# A helical minibinder against a DUF2513 domain

A single tryptophan stood out at the binding site of this target, a DUF2513 domain-containing protein from Bacillota. Around it lay a mostly helical surface of hydrophobic and charged side chains, faced by a two-helix minibinder of 81 residues. All structures and binding effects described here were inferred by computation, not observed.

Target sequence: MDLCRLILFKIEAEYKSTALYNLNIDGFDLDTVAYHCKILAEAGLLDSYKPTYGDNRIYSFSVGSLTWAGHDFLDKIREDNMWNRTKNKIKDNALPMTLEIIKSVATNLINDQIKNMFS

Starting binder: DDEDEEEDEEDEEEEERLDAALERIFSQLDAAQDDLFISAIEFKAARRSGGDTDGAYRDFLRAKQDFMDDLDEEIEKARNS

Here is the predicted structure of the unmutated complex.
């Protein structure tokens, strides 16, 4: 999971005005990072993904900035603890902390996230 | 007084067990959200590429249903323990 999140955070932090080449993420090789950047671009979260191939494998790649959808998506996943999100929502709405309310609120948060991801 | 302290200790132990169960349930939720996140990205990519979005969307709906079923099962365990 976290590779896509790490890529989005790294692009957010490092992008200025020019493409980023061969993004390096600790623990992941070039091929793996490139594949995830490809998917993120196909999902519309990155402005561009431009690979260069040699000998039937990726030799290098570049990525552009986060799109508006990419920034919006990143802001929604920036809170990575679903329990804290659920607790805060329950508190903000003055609801009782029961298992049924916990399930209902967590489900609503998930469904809202899904809507935004698939809209 | 001792009975009151004993009841308070049992309530604290019950709260600790419930807190541990909720941490476990939401830890599984976070793990399932990772799969859901990847499924949503793949669905979005298939949709934009003009490829087969029905397959990716069906896989996403299946993952969401599995997540909901796992959550219901964990809640039933906590309710019955």
């Amino acid at each position: 999971m976290d590779l896509c999140r790490l890529i989005l955070f790294k692009i957010e932090a490092e992008y200025k005005s020019t493409a980023l080449y061969n993004l390096n993420i600790d623990g992941f090789d070039l091929d793996t990072v490139a594949y995830h950047c490809k998917i993120l671009a196909e999902a519309g979260l990155l402005d561009s993904y431009k690979p260069t191939y040699g000998d039937n494998r990726i030799y290098s790649f570049s990525v552009g900035s986060l799109t508006w959808a990419g920034h919006d998506f990143l802001d929604k996943i920036r809170e990575d603890n679903m329990w804290n999100r659920t607790k805060n929502k329950i508190k903000d709405n003055a609801l009782p902390m029961t298992l049924e309310i916990i399930k209902s609120v967590a489900t609503n948060l998930i469904n809202d996230q899904i809507k935004n991801m698939f809209s | 007084d001792d009975e009151d302290e004993e009841e308070d200790e049992e309530d604290e132990e019950e709260e600790e067990r419930l807190d541990a169960a909720l941490e476990r349930i939401f830890s599984q939720l976070d793990a399932a959200q990772d799969d859901l996140f990847i499924s949503a990205i793949e669905f979005k990519a298939a949709r934009r590429s003009g490829g087969d979005t029905d397959g990716a969307y069906r896989d996403f709906l299946r993952a969401k249903q599995d997540f909901m079923d796992d959550l219901d099962e964990e809640i039933e365990k906590a309710r019955n323990s």

Every mutation was made in the binder, and each mutant was compared with the working design, the best one up to that point.

## The outer ends of the helices

D2->Y replaced a residue at the start of helix 1 that had no steady contact with the target. The mutation was predicted to be beneficial and entered the working design. The tyrosine made no steady contact either, so the interface offered no explanation.

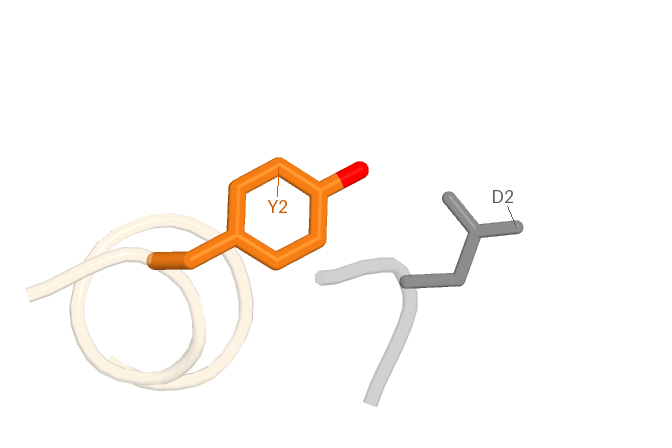
D2->Y, with the old binder laid onto the new pose and no target residue near enough to draw; close-ups show old side chains in gray, new ones in orange and target residues in blue. The close-ups each come from a single predicted structure, whose polar contacts are dashed; some don't hold up in repeat predictions, and the text doesn't count them.

In L22->V + F60->I + L71->M, the original residues lay against target W83, rested on target I114 and F118, and grazed target K103 and T107, respectively. The combination was predicted to be neutral and was not kept. V22 and I60 retained those partners, and M71 settled against target K103, suggesting some tolerance for hydrophobic substitutes.

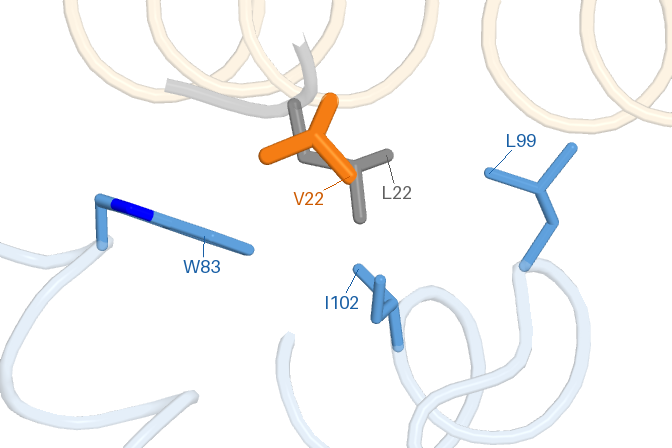
L22->V beside target W83, L99 and I102.

R79->E reversed the charge of a helix 2 residue that formed a salt bridge with target E100. This mutant was predicted to bind more weakly and was dropped. E79 lay against target L99 instead, and placing one carboxylate near another was probably unfavorable.

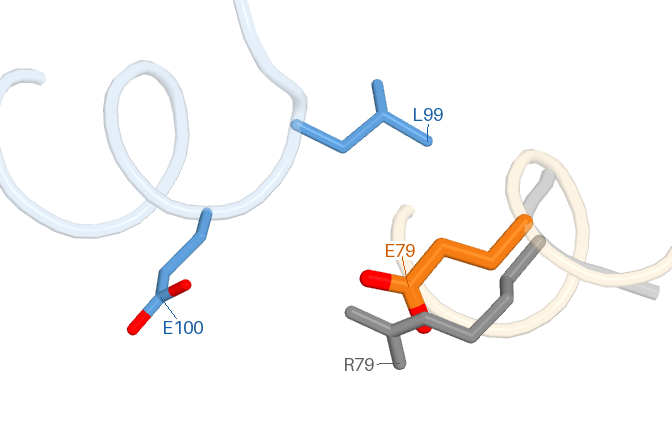
R79->E near target L99 and E100.

## The middle and far end of helix 1

Q33->K changed a glutamine that touched target I110 and hydrogen-bonded to target Q113. Predicted binding was essentially unchanged, and the working design stayed. The lysine found no steady partner, while binder D34 and I38 gained contacts near the target's N-terminus. The glutamine's hydrogen bond appeared dispensable.

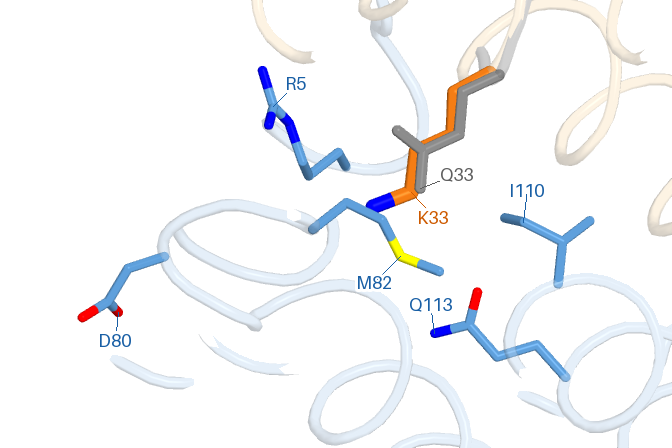
Q33->K with target R5, M82, I110 and Q113.

K44->L + A45->V + R48->H altered the far end of helix 1. All three residues touched target A43; A45 also met target E42, whose backbone accepted a hydrogen bond from R48. The set was predicted to destabilize the complex severely and was discarded. No reliable pose emerged. Crowding at position 45 or loss of the arginine's hydrogen bond could have contributed, but the effects could not be separated.

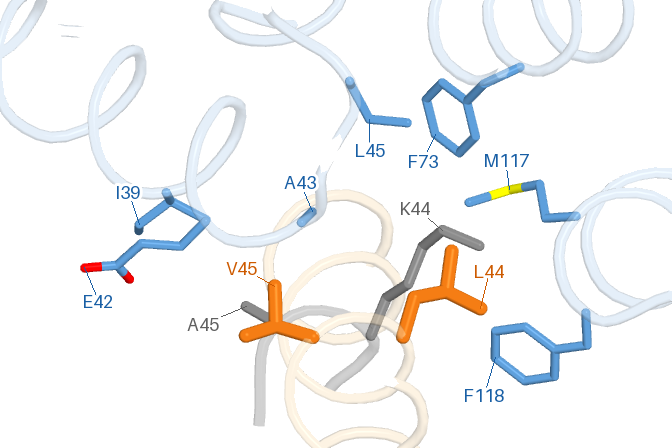
K44->L + A45->V facing target I39, E42, A43 and L45.

L22->T + A45->L paired a change against target W83 with another against target E42 and A43. It was predicted to be strongly deleterious, gave no dependable pose and was rejected. Threonine brought a hydroxyl to a hydrophobic contact, and leucine needed much more room than alanine; either might have been responsible.

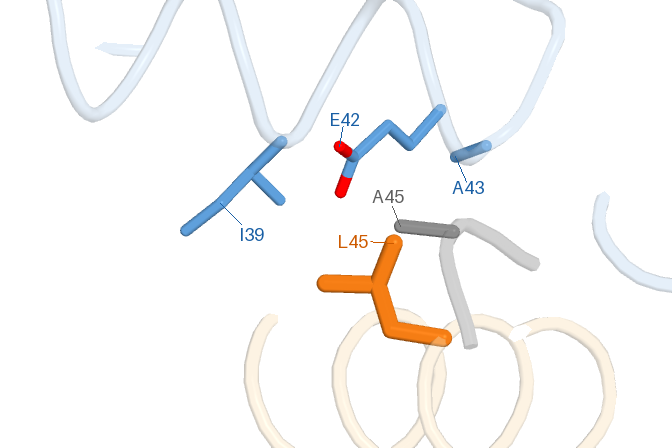
A45->L opposite target I39, E42 and A43.

## Around the target's tryptophan

D19->V removed an aspartate that hydrogen-bonded to target W83 and formed a salt bridge with target K87. The mutation was predicted to weaken binding and was not retained. Although the pose was uncertain, a likely reason was that valine could neither accept a hydrogen bond nor pair with the lysine's charge.

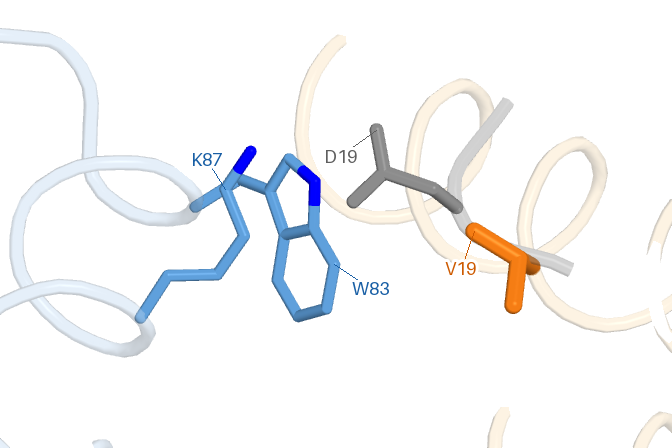
D19->V next to target W83 and K87.

E23->L + F26->Y changed two more neighbors of target W83, with F26 also reaching target M82, I102 and A106. The pair was predicted to weaken binding greatly and was set aside without a trustworthy pose. A hydroxyl may have fitted poorly among the nonpolar partners of F26, though the loss of the glutamate could also have mattered.

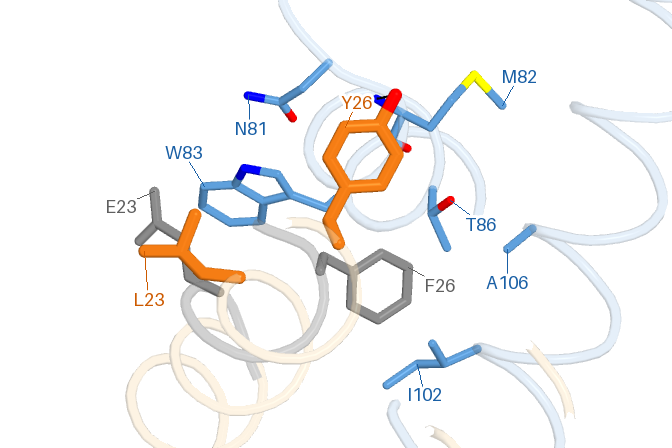
E23->L + F26->Y among target M82, W83, T86, I102 and A106.

## The hydrophobic center and helix 2

I41->L + D70->T combined a residue nestled among target C4, I39, L40 and F73 with a helix 2 residue lacking steady target contacts. This mutant was predicted to bind more tightly and became the working design. L41 now met target M117, while T70 still had no steady partner. Leucine's different branching may have suited the hydrophobic center, but neither mutation was tested alone.

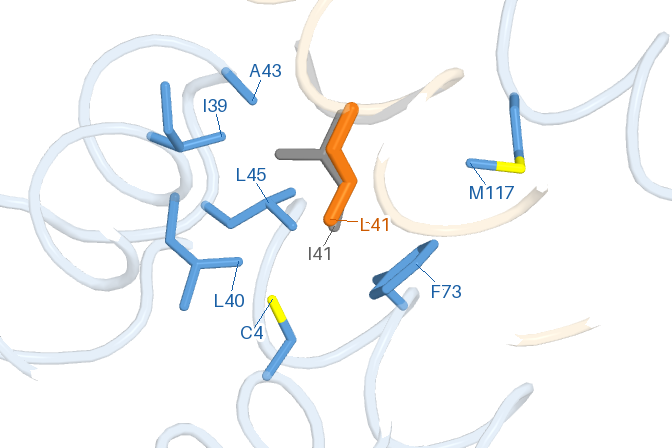
I41->L amid target C4, I39, L40, F73 and M117.

L41->E + L71->E put acids in place of leucines that touched target M117 and K103, respectively. The prediction was a sharply destabilized complex with no reliable pose, and both leucines stayed. Burying a carboxylate at position 41 was a plausible cost, although the change at 71 may have added to it.

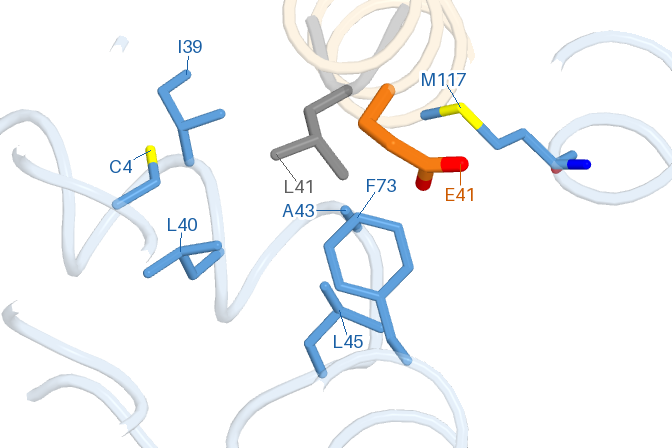
L41->E, laid onto the earlier design's pose, with target I39, L40, F73 and M117.

I75->F enlarged a helix 2 residue lying on target L99 and K103. It was predicted to be neutral and was not adopted. The ring also reached target I102, but binder R79 lost its salt bridge with target E100. There seemed to be room for an aromatic group, with no net advantage.

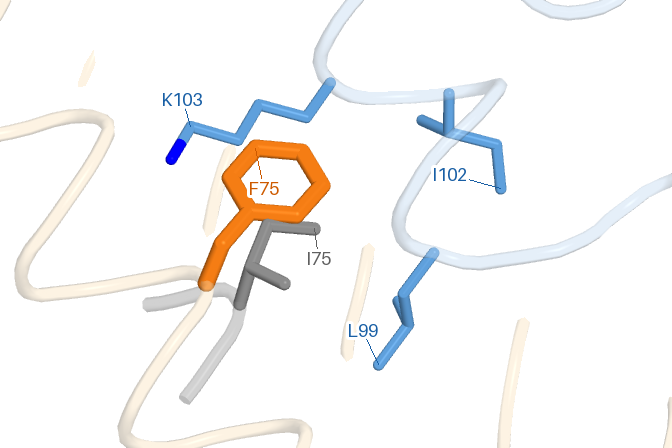
I75->F against target L99, I102 and K103.

In Q33->H + D35->F + F67->L, Q33 had been touching target M82, D35 had no steady partner, and F67 rested on target I110. Together the mutations were predicted to be deleterious, and none was kept. H33 added a hydrogen bond to target Q113, F35 found no partner, and L67 stayed on I110. Binder R48, however, lost its hold on target E42 and A43. That loss or the smaller side chain at 67 might have explained the result.

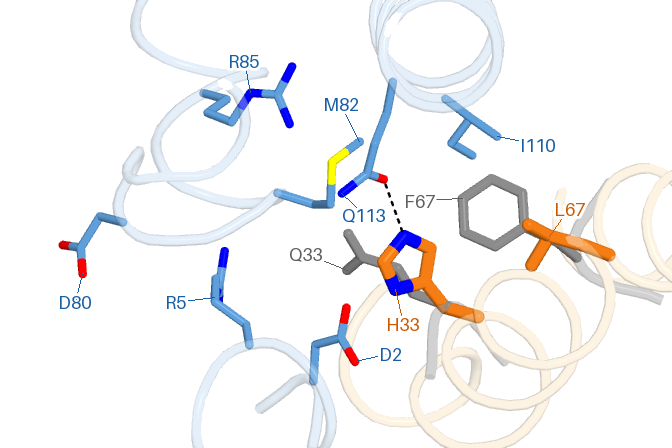
Q33->H + F67->L near target M82, I110 and Q113.

## The edges of the interface

D19->E + D35->Q + R79->Q involved an aspartate now only brushing target W83 and K87, another without steady contacts, and the arginine paired with target E100. No appreciable change in binding was predicted, so the working design stood. E19 lay against W83 and K87 and formed a salt bridge with target K91; Q35 remained unengaged, and Q79 touched target L99. Losing the bridge to E100 thus seemed tolerable with an uncharged replacement, though E19 may have compensated.

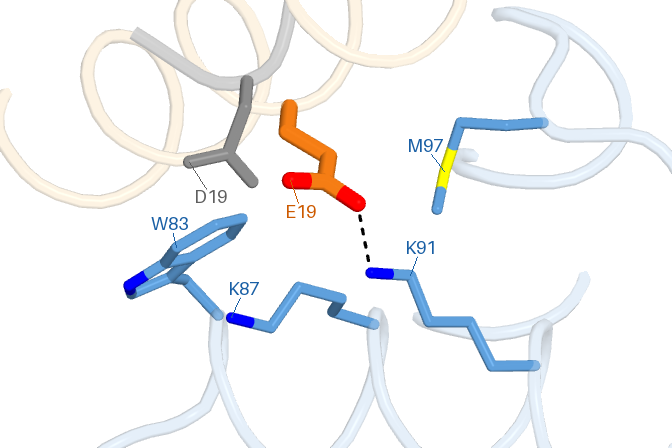
D19->E with target W83, K87, K91 and M97.

A45->H changed only the alanine facing target E42 and A43. The mutant was predicted to bind far more weakly, had no dependable pose and was discarded. This isolated position 45, suggesting that helix 1 approached the target too closely there to accept a bulky side chain.

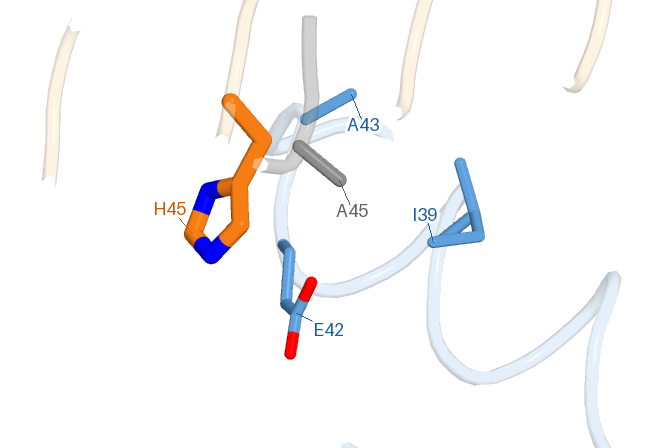
A45->H facing target I39, E42 and A43.

## The target's C-terminal helix and its neighbors

F37->W + F43->V + F67->E replaced three phenylalanines. F37 sat among target C4, F73 and M117, F43 on target F118, and F67 on target I110. The set was predicted to be highly deleterious and was dropped, with no reliable pose. Crowding at 37, reduced packing at 43 and a charge against I110 were all possible causes.

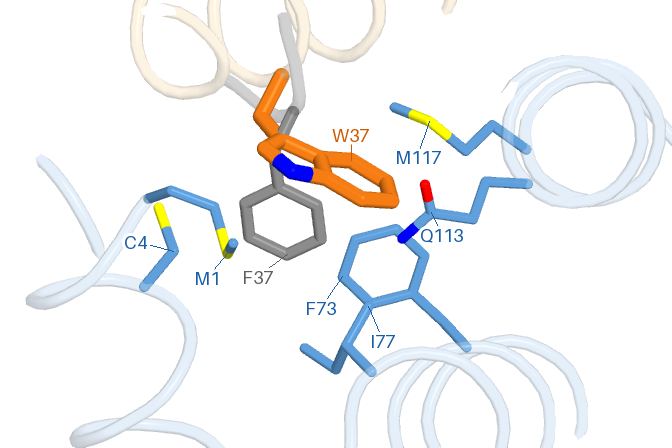
F37->W surrounded by target C4, F73, I77, Q113 and M117.

A40->Y + F67->Y + L71->A changed residues that contacted target M117 and F118, target I110, and target K103, respectively. It was predicted to destabilize the complex greatly and was rejected. Without a trustworthy pose, the effects of adding two tyrosines could not be distinguished from that of trimming the leucine.

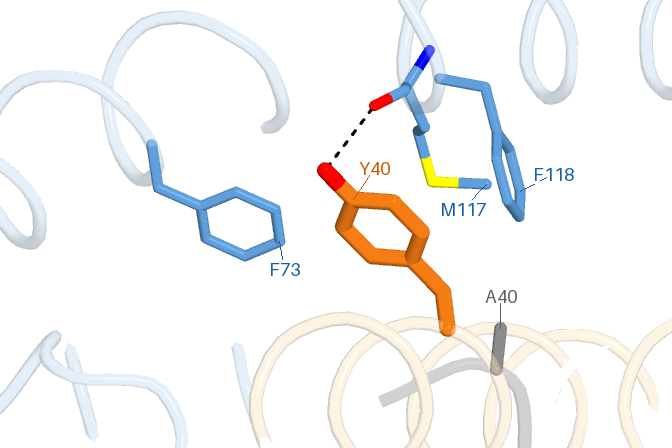
A40->Y near target F73, M117 and F118.

Q33->K + L41->M + R79->H altered the binder's contacts with target M82, M117 and E100, in that order. Much weaker binding was predicted, no reliable pose was found, and the mutant was not kept. Because Q33->K alone had been neutral in an earlier design, suspicion fell more on the flexible methionine, the histidine or the combination.

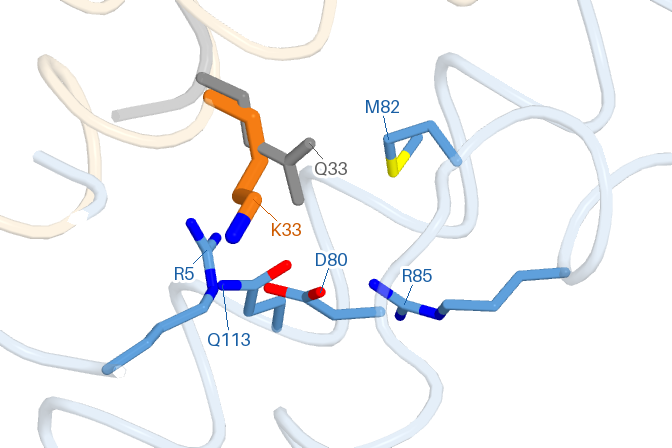
Q33->K, laid onto the earlier design's pose, near target R5, M82, R85 and Q113.

F43->Y + A45->R changed a ring on target F118 and the alanine against target E42 and A43. The pair was predicted to be strongly deleterious and was set aside. Y43 stayed on F118, while R45 reached target I39 and formed a salt bridge with target E42. Yet binder L36 and L41 lost contact with target I110 and M117, respectively. As with the other enlargements at 45, bulk probably disturbed the seating of helix 1, and a new salt bridge did not make up for it.

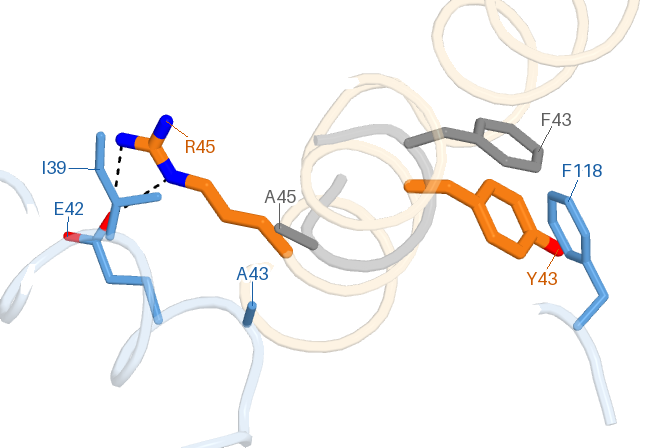
F43->Y + A45->R with target I39, E42, A43 and F118.

L22->M + A40->Y + F67->Y changed a leucine on target W83 and I102, the alanine on target M117 and F118, and the ring on target I110. This mutant was predicted to strengthen binding greatly and became the working design. M22 extended to target L99, and Y67 remained on I110. Y40 kept the alanine's partners, reached target F73 and hydrogen-bonded to the backbone of M117, apparently filling spare room. Binder D19 regained its bonds to target W83 and K87, and binder E15 paired with target K91.

The same two tyrosines had fared poorly alongside L71->A, so their predicted effect depended on keeping L71, gaining M22, or both. No single mutation could take the credit.

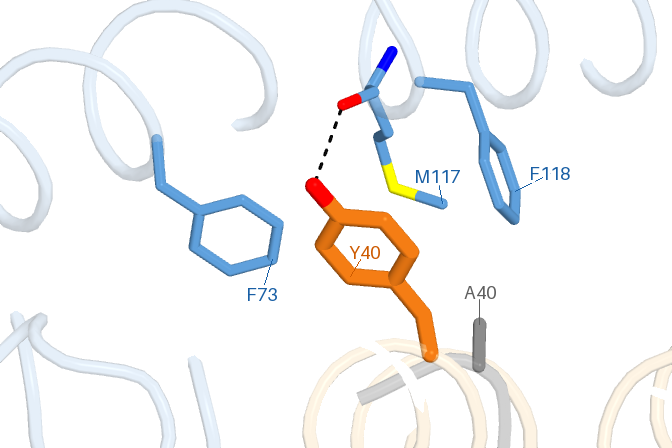
A40->Y against target F73, M117 and F118.

## What the predictions favored

The best design overall carried D2->Y + L22->M + A40->Y + I41->L + F67->Y + D70->T. It had a confidently modelled interface and was predicted to bind far more tightly than the starting binder.

Final binder: DYEDEEEDEEDEEEEERLDAAMERIFSQLDAAQDDLFISYLEFKAARRSGGDTDGAYRDFLRAKQDYMDTLDEEIEKARNS

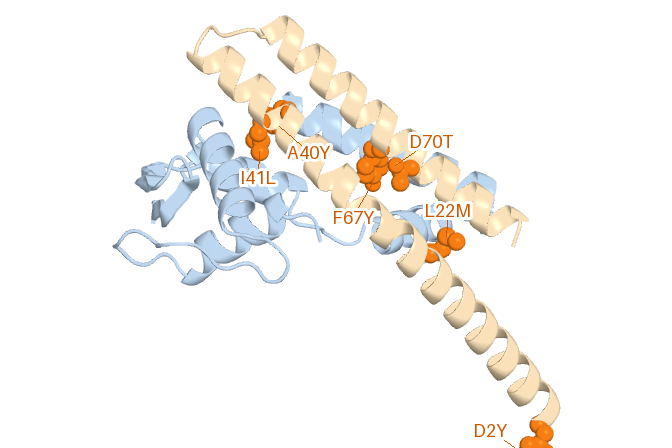
The final complex, with the target in pale blue, the binder in pale orange and side chains that differ from the start as orange spheres.

The predictions favored a hydrophobic center, with binder F37, Y40 and L41 gathered around target F73, and binder F43 and F60 covering target F118. Helix 2 contributed an aromatic ring at 67 against target I110, and a leucine or methionine at 71 seemed worth preserving. Around target W83, they favored nonpolar side chains at binder positions 22 and 26, methionine and phenylalanine in the best design, with an acid at 19 near the target's lysines.

Binder position 45 was best left as alanine, since every mutant that enlarged it was predicted to bind far more weakly. The predictions also argued against valine at 19, an acid at 79 near target E100 and, less certainly because other mutations came with them, acids at the hydrophobic positions 41, 67 and 71.